Substitutions in a nanobody directed at a Methanomicrobiaceae plasmid stabilization system protein

Target sequence: MAFRLSYSSSARHALKKIPREISLRLVSELKSLAEEKDPAFFLKNLHGFDNPPLYSLRIGRYRAVMSVLDDVMIIHVIEIGHRSSVYRRF

Starting nanobody sequence: QVKLEESGGGLVQAGGSLRLSCAASGSVSSIQSVGWFRQAPGKEREFVADIFSRTGGTYYADSVKGRFTIYRDNYKNTVYLQMNSLKPEDTAVYYCNAELYRTDDEYWGQGTQVTVSS

Predicted structure:
Amino acid sequence: MAFRLSYSSSARHALKKIPREISLRLVSELKSLAEEKDPAFFLKNLHGFDNPPLYSLRIGRYRAVMSVLDDVMIIHVIEIGHRSSVYRRF
Amino acid sequence: QVKLEESGGGLVQAGGSLRLSCAASGSVSSIQSVGWFRQAPGKEREFVADIFSRTGGTYYADSVKGRFTIYRDNYKNTVYLQMNSLKPEDTAVYYCNAELYRTDDEYWGQGTQVTVSS
């Protein structure tokens, strides 16, 4: 079964603020990833996060941070910048 | 471990073209995406283009869209950046970067200089 793709309130707000072409491409990549048997296999694993494990996907200057559990991909944060500021939220 | 080696930089007149290459070796099957970034003197490194291994999807910075094309030759494990209609503003050191599946490590090439004269 495909994974359900869910966006946090923060992620939804970010998608409205970033350039439209980037948000459309990010959503397209995430939807495609949700069709995989094991999406986490195709994601960057973020060091220091094991409960739950966190993953990321980079598009340009933007990084989406997510969890992959129980047939749901939850997109927690999308932002510009280095990974350390994103990690501090978790 | 992945090693990235850039080539193809040089001096070119405005309106000209160059093709950059990013040859990957090592654990190349682990590469999620390859991106090109550039850095002009005194400026922050900026995104240029990327390509995803799984989907072949490509993304471009607005400043290069329509002029630059990123593409991959999987047989050679090489990602190319075709740069057309070059402008003096494109002058920078160009770096390739690899994001990998299932690790927090990142890999960068050494950089290749592109200089566009008016």

The site on this plasmid stabilization system protein includes a largely helical stretch from Glu21 to Glu36, the segment around Phe41, Phe42 and Lys44, and a strand bearing Leu57, Arg58 and Ile59. The starting nanobody sets CDR2 against the helix and strand, while CDR3 runs along the Phe41 segment. Residues are numbered sequentially along each chain, without an antibody numbering scheme.

All structures and binding effects described here are predictions, not experimental findings. Each candidate is built on and compared with the template, the best design up to that point.

The first candidate, R102N, replaces a CDR3 arginine that lies against target Phe41 and shares a backbone hydrogen bond with Leu43. The variant is predicted to bind more weakly than the template. Asparagine keeps the backbone bond but loses the Phe41 contact, probably because it is too short to cover the ring.

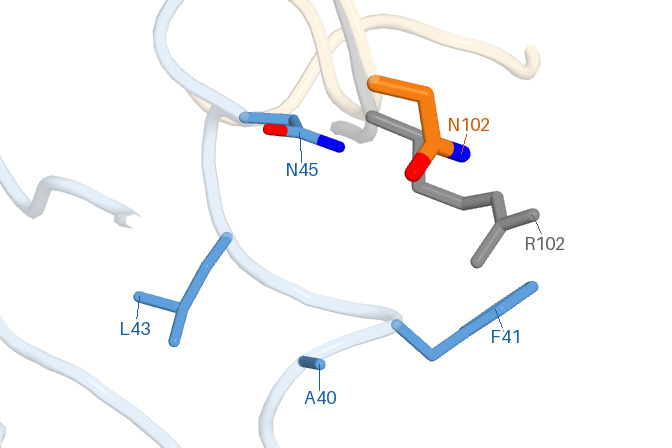
R102N near target Phe41 and Leu43, with the old side chain in gray, the new one in orange and target residues in blue. Dashes in these pictures mark polar contacts in a single prediction; the description keeps to bonds found in a majority of the models.

D50R+Y101R alters Asp50, hydrogen-bonded to the target Gly60 backbone, and Tyr101, which rests on target Phe42. With both applied, modelled binding is much reduced. No reliable binding geometry emerges. Two added positive charges may be unwelcome near the target's basic residues, but their effects cannot be separated.

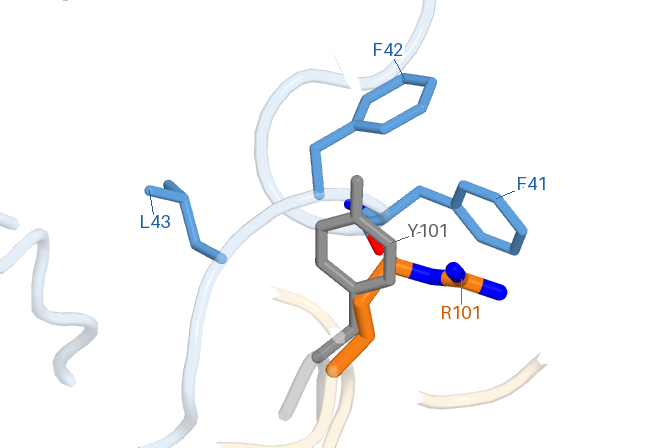
Y101R beside target Phe41, Phe42 and Leu43.

T55A changes a CDR2 threonine that both touches and hydrogen-bonds to target Glu29. The computed outcome is strongly negative for binding. The variant cannot be placed on the target with confidence. Alanine has no hydroxyl to offer the carboxylate, which suggests that this small polar contact helps anchor CDR2.

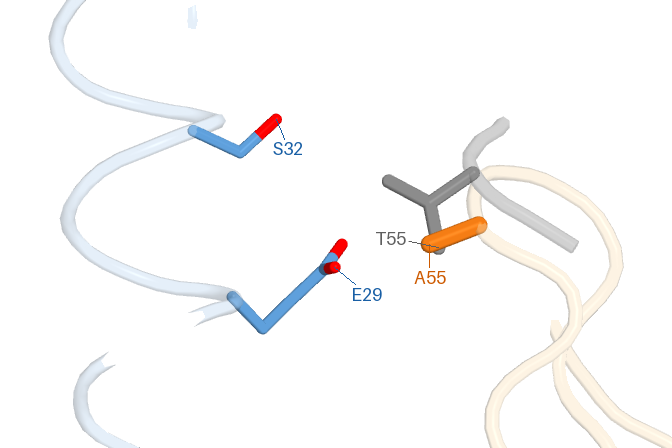
T55A beside target Glu29 and Ser32.

In CDR3, D105L replaces an aspartate whose backbone bonds to target Lys44. When it is introduced, predicted binding is essentially unchanged, and the template is kept. Leucine makes the same bond, as expected for a contact that does not use the side chain.

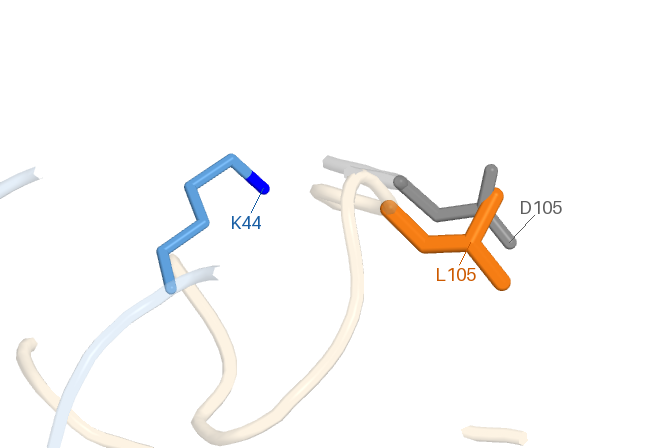
D105L beside target Lys44.

F52L exchanges a CDR2 phenylalanine seated against target Glu29, Leu57, Arg58 and Ile59. The change increases predicted affinity and enters the template. Leu52 sits against target Arg25, Glu29 and Ile59, and the nanobody shifts. Binder Asp50 trades its Gly60 bond for a salt bridge with target Arg25, Phe47 moves from target Gly60 to Phe90, and Gln32 switches from the target backbone at Phe42 to that at Arg58. The smaller hydrophobic side chain appears to permit this better seating.

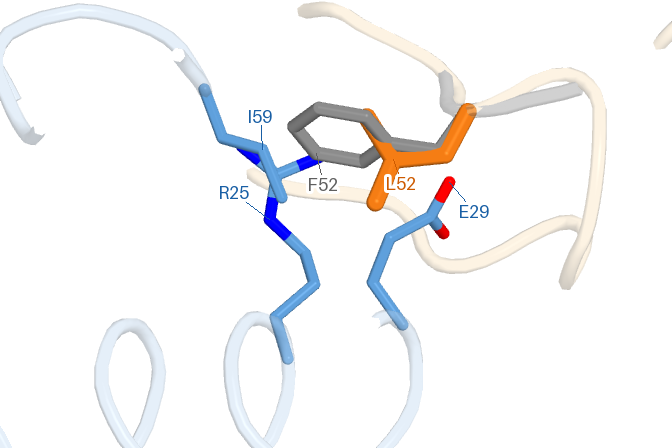
F52L with target Arg25, Glu29 and Ile59, the old binder overlaid on the new pose.

L52H puts histidine where that leucine meets target Arg25, Glu29 and Ile59. The variant is expected to bind more weakly than the template. Histidine bonds to the target Arg58 backbone, but the nanobody shifts and gives up the three neighboring contacts gained with leucine. A polar ring seems a poor exchange for compact aliphatic packing.

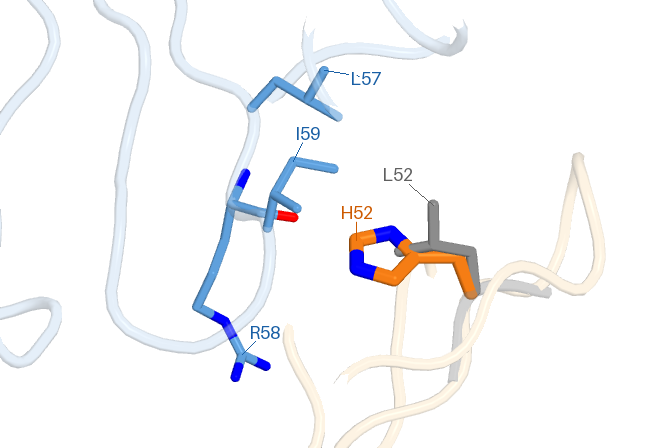
L52H with target Leu57, Arg58 and Ile59, the old binder overlaid on the new pose.

Q32L replaces the CDR1 glutamine bonded to the target Arg58 backbone. Predicted binding is maintained, and the substitution is not carried forward. Leu32 contacts target Leu57, and binder Tyr101 gains contacts with Glu29 and Leu57, while binder Tyr59 leaves Phe90. The gains and losses may cancel.

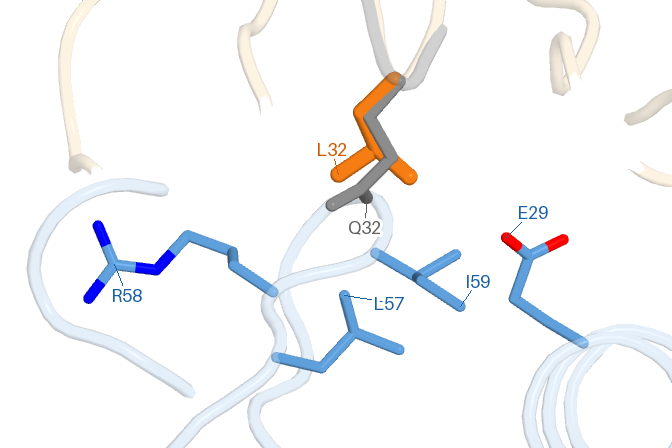
Q32L among target Glu29, Leu57, Arg58 and Ile59.

R102F+T103W changes Arg102, which now spans target Phe41, Phe42 and Leu43 and bonds to the Phe41 backbone, and Thr103, which grazes target Arg58. The computed outcome is negative for binding. In a different pose, Phe102 makes only a backbone bond to target Leu43, and Trp103 skims Lys44, Asn45 and His47. Neither ring appears to find a snug site, although their individual costs are unknown.

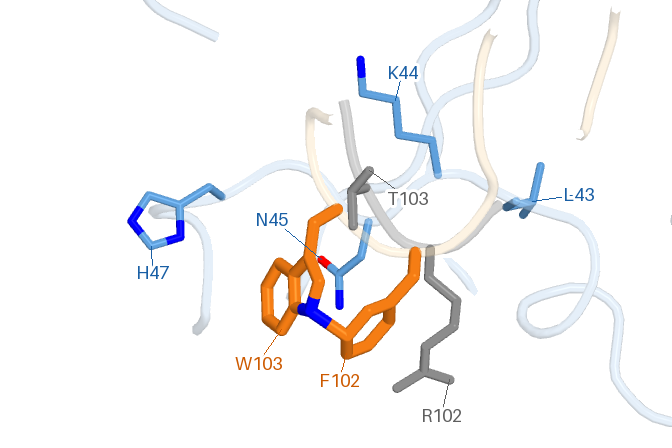
R102F+T103W with target Leu43, Lys44, Asn45 and His47, the old binder overlaid on the new pose.

R54V+D104T alters two charged residues. Arg54 lies along the target helix, bonding to Ser32 and pairing with Glu36, while Asp104 pairs with target Lys44, Arg58 and Arg63. When both are introduced, modelled binding is weakened. The pose changes, leaving Val54 on target Phe42 and Thr104 against Asn45, Leu46 and His47. The loss of salt bridges at either position could be responsible.

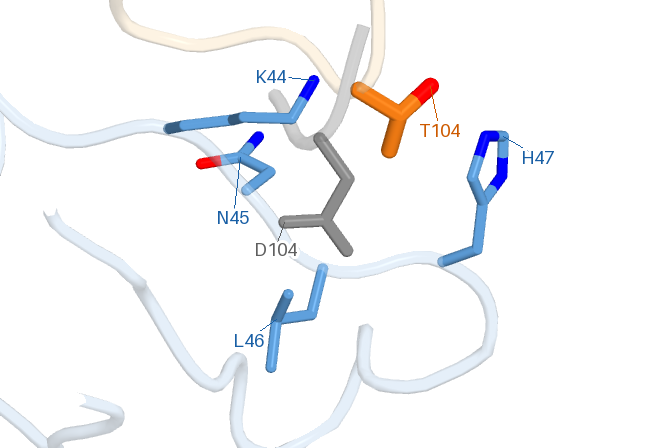
D104T with target Lys44 through His47, the old binder overlaid on the new pose.

T55Y places tyrosine at the threonine that bonds to target Glu29. The change sharply decreases predicted affinity. Tyrosine still touches Glu29 but bonds to target Ser32 instead, and the shifted nanobody loses its salt bridge to Arg25. Taken with T55A, this suggests a need for a hydroxyl held close to the backbone.

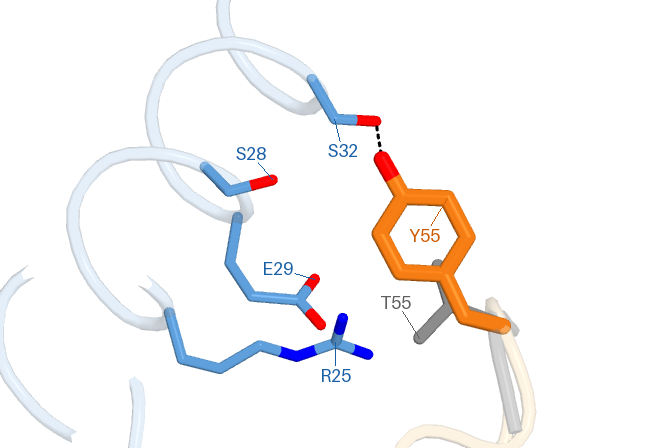
T55Y with target Glu29 and Ser32, the old binder overlaid on the new pose.

R102V revisits the arginine covering target Phe41, Phe42 and Leu43. The variant is predicted to show weaker binding than the template. Valine only brushes this segment, and a new salt bridge from binder Arg54 to target Glu29 apparently does not compensate. Reach seems to matter more here than hydrophobicity.

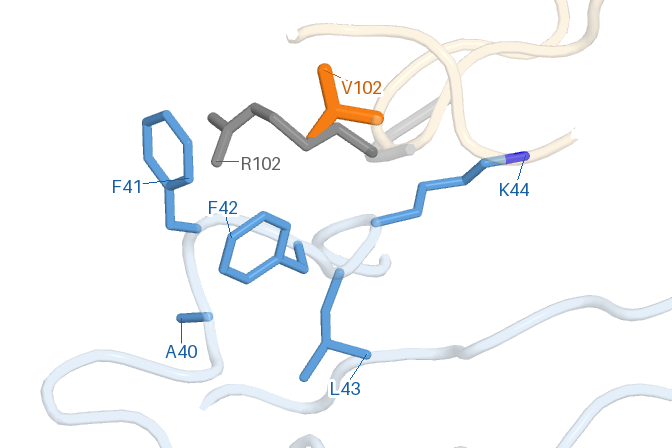
R102V beside target Ala40 through Lys44.

L52W puts tryptophan in place of the leucine adjoining target Arg25, Glu29 and Ile59. With it applied, modelled binding is greatly reduced. Tryptophan contacts target Leu57 instead, and the displaced nanobody loses the Asp50 salt bridge and the Phe47 contact with target Phe90. The indole is probably too large for the arrangement leucine allows.

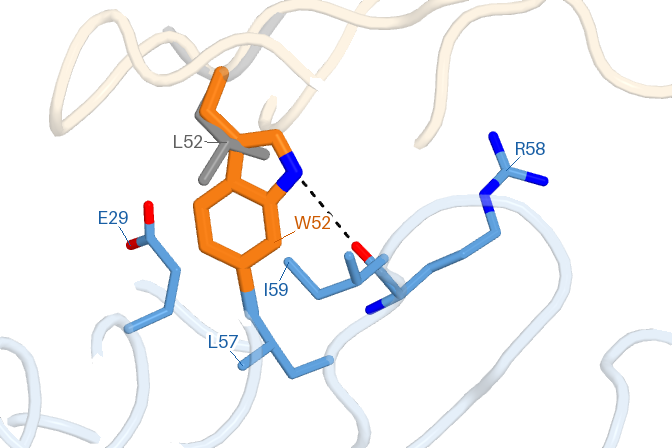
L52W with target Glu29, Leu57 and Ile59, the old binder overlaid on the new pose.

L52D+G57D changes the same leucine together with Gly57, whose backbone bonds to target Arg25. The computed outcome is strongly negative. No dependable pose is obtained, so contacts cannot explain the result. Lost hydrophobic packing and repulsion from target Glu29 are both plausible.

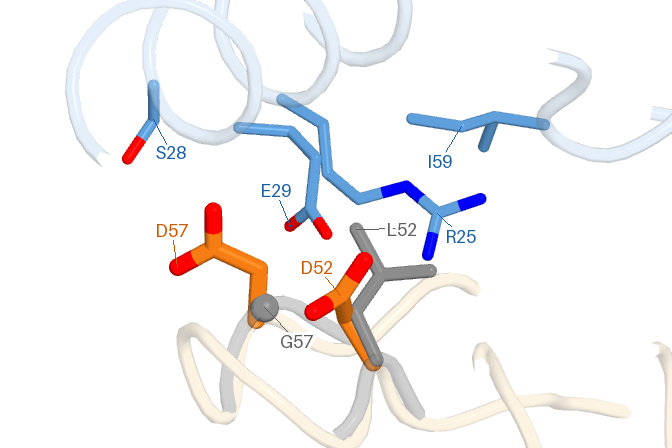
L52D+G57D overlaid on the earlier pose, with target Arg25, Ser28, Glu29 and Ile59.

T58G removes a CDR2 side chain from a position only marginally in contact with target Arg25. Predicted binding is left about the same, and the template stands. Glycine likewise stays at the edge of the interface. Binder Asp50 gains a backbone bond to Arg25 while Phe47 loses target Phe90, possibly an even trade.

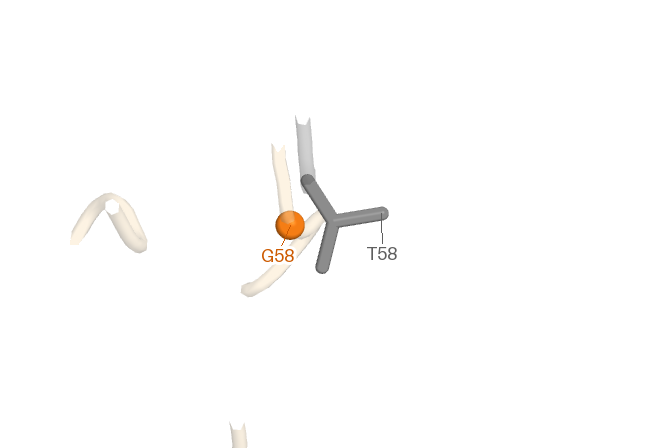
T58G, with no target residue near enough to be drawn.

L52A+R54D replaces the leucine on target Arg25, Glu29 and Ile59 and the arginine paired with target Glu36. Together the changes greatly decrease predicted affinity. The variant has no trustworthy placement. Alanine offers less packing surface and aspartate would face an acidic patch, but neither effect is isolated.

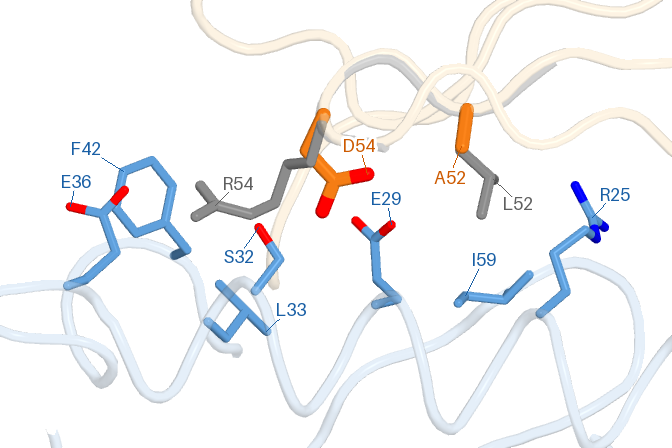
L52A+R54D overlaid on the earlier pose, with target Arg25, Glu29, Glu36 and Ile59.

R54Y changes only the arginine that runs along target Glu29, Ser32, Leu33 and Glu36. The variant is expected to bind far more weakly than the template. Tyrosine retains much of the packing and hydrogen-bonds to Glu36 and the Ser32 backbone, yet the salt bridge is gone and the pose shifts. Positive charge is probably important here, consistent with the valine and aspartate candidates.

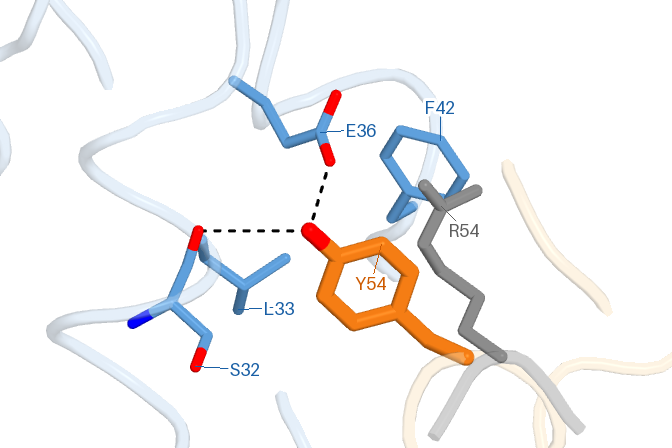
R54Y with target Ser32, Leu33, Glu36 and Phe42, the old binder overlaid on the new pose.

R102G substitutes glycine for the arginine on target Phe41, Phe42 and Leu43. Predicted binding is reduced. Glycine makes only glancing contact, and a shift in pose breaks the bond from binder Gly57 to target Arg25. Every replacement tried at position 102 loses packing on Phe41, a likely common cause.

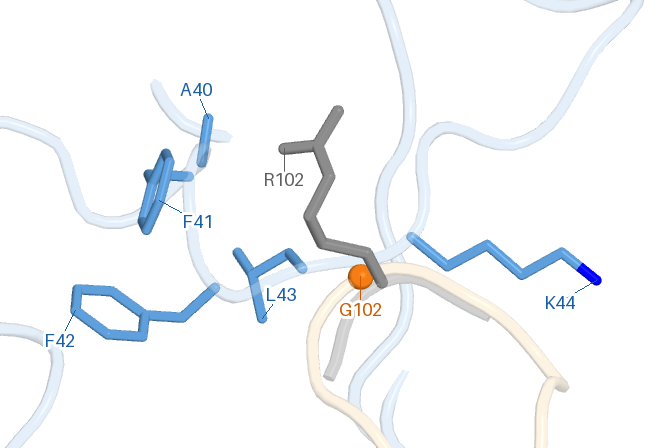
R102G beside target Ala40 through Lys44.

E99V+L100M alters Glu99, which forms a salt bridge with target Arg58, and Leu100, which has no persistent target contact. The computed outcome is positive for binding, and both join the template. Val99 packs against Arg58, while Met100 makes no steady contact. Binder Phe37 gains target Val86, Tyr101 gains Leu57, and Arg102 adds a backbone bond to Phe42, although Asp104 loses its salt bridge to Lys44. Better packing may outweigh the lost charge pairs, but neither substitution can be credited alone.

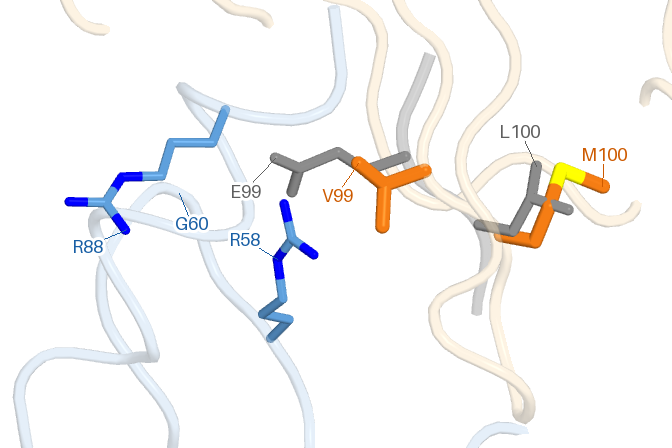
E99V+L100M with target Arg58, Gly60 and Arg88.

Y101Q replaces the CDR3 tyrosine now resting on target Phe42 and Leu57. When it is introduced, predicted binding improves, and the substitution is retained. Gln101 scarcely reaches Phe42, but binder Gln32 gains a hydrogen bond to target Glu29 and packing on Leu57. Removing the ring plausibly makes room for CDR1.

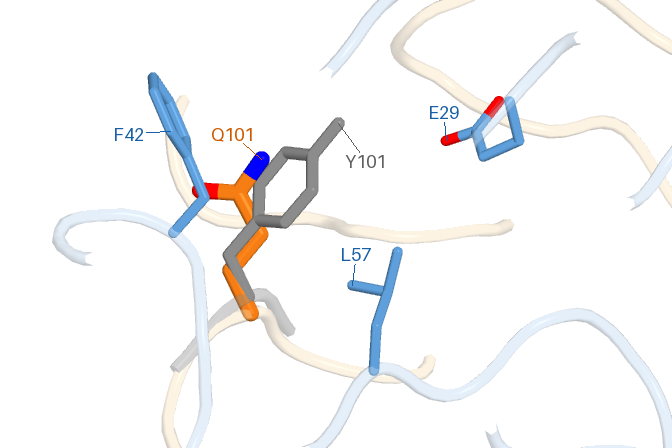
Y101Q with target Glu29, Phe42 and Leu57.

The best design overall is F52L+E99V+L100M+Y101Q. It has a confidently modelled interface and is predicted to bind far better than the starting nanobody.

Final sequence: QVKLEESGGGLVQAGGSLRLSCAASGSVSSIQSVGWFRQAPGKEREFVADILSRTGGTYYADSVKGRFTIYRDNYKNTVYLQMNSLKPEDTAVYYCNAVMQRTDDEYWGQGTQVTVSS

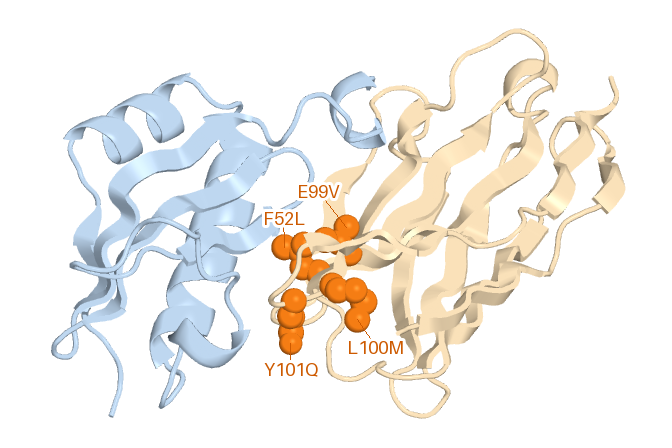
The final complex, with the target in pale blue, the nanobody in pale orange and substituted side chains as orange spheres.

Against this target, the predictions favor a closely fitted CDR2: a medium aliphatic side chain at 52 against target Arg25, Glu29 and Ile59, arginine at 54 for Glu36, and a short hydroxyl side chain at 55 for Glu29. Around these, binder Asp50 and Lys65 pair with target Arg25 and Glu21, and framework Phe37, Phe47 and Trp108 cover the target patch of Val86, Tyr87 and Phe90.

In CDR3, they favor a long arginine at 102 across target Phe41 to Leu43, valine at 99 against target Arg58 (tested only with Met100), and glutamine over tyrosine at 101. Binder positions 32, 58 and 105 each tolerate the one replacement tried. The changes to avoid, on these predictions, are rings at 52, loss of the positive charge at 54, removal or extension of the hydroxyl at 55, and short side chains at 102.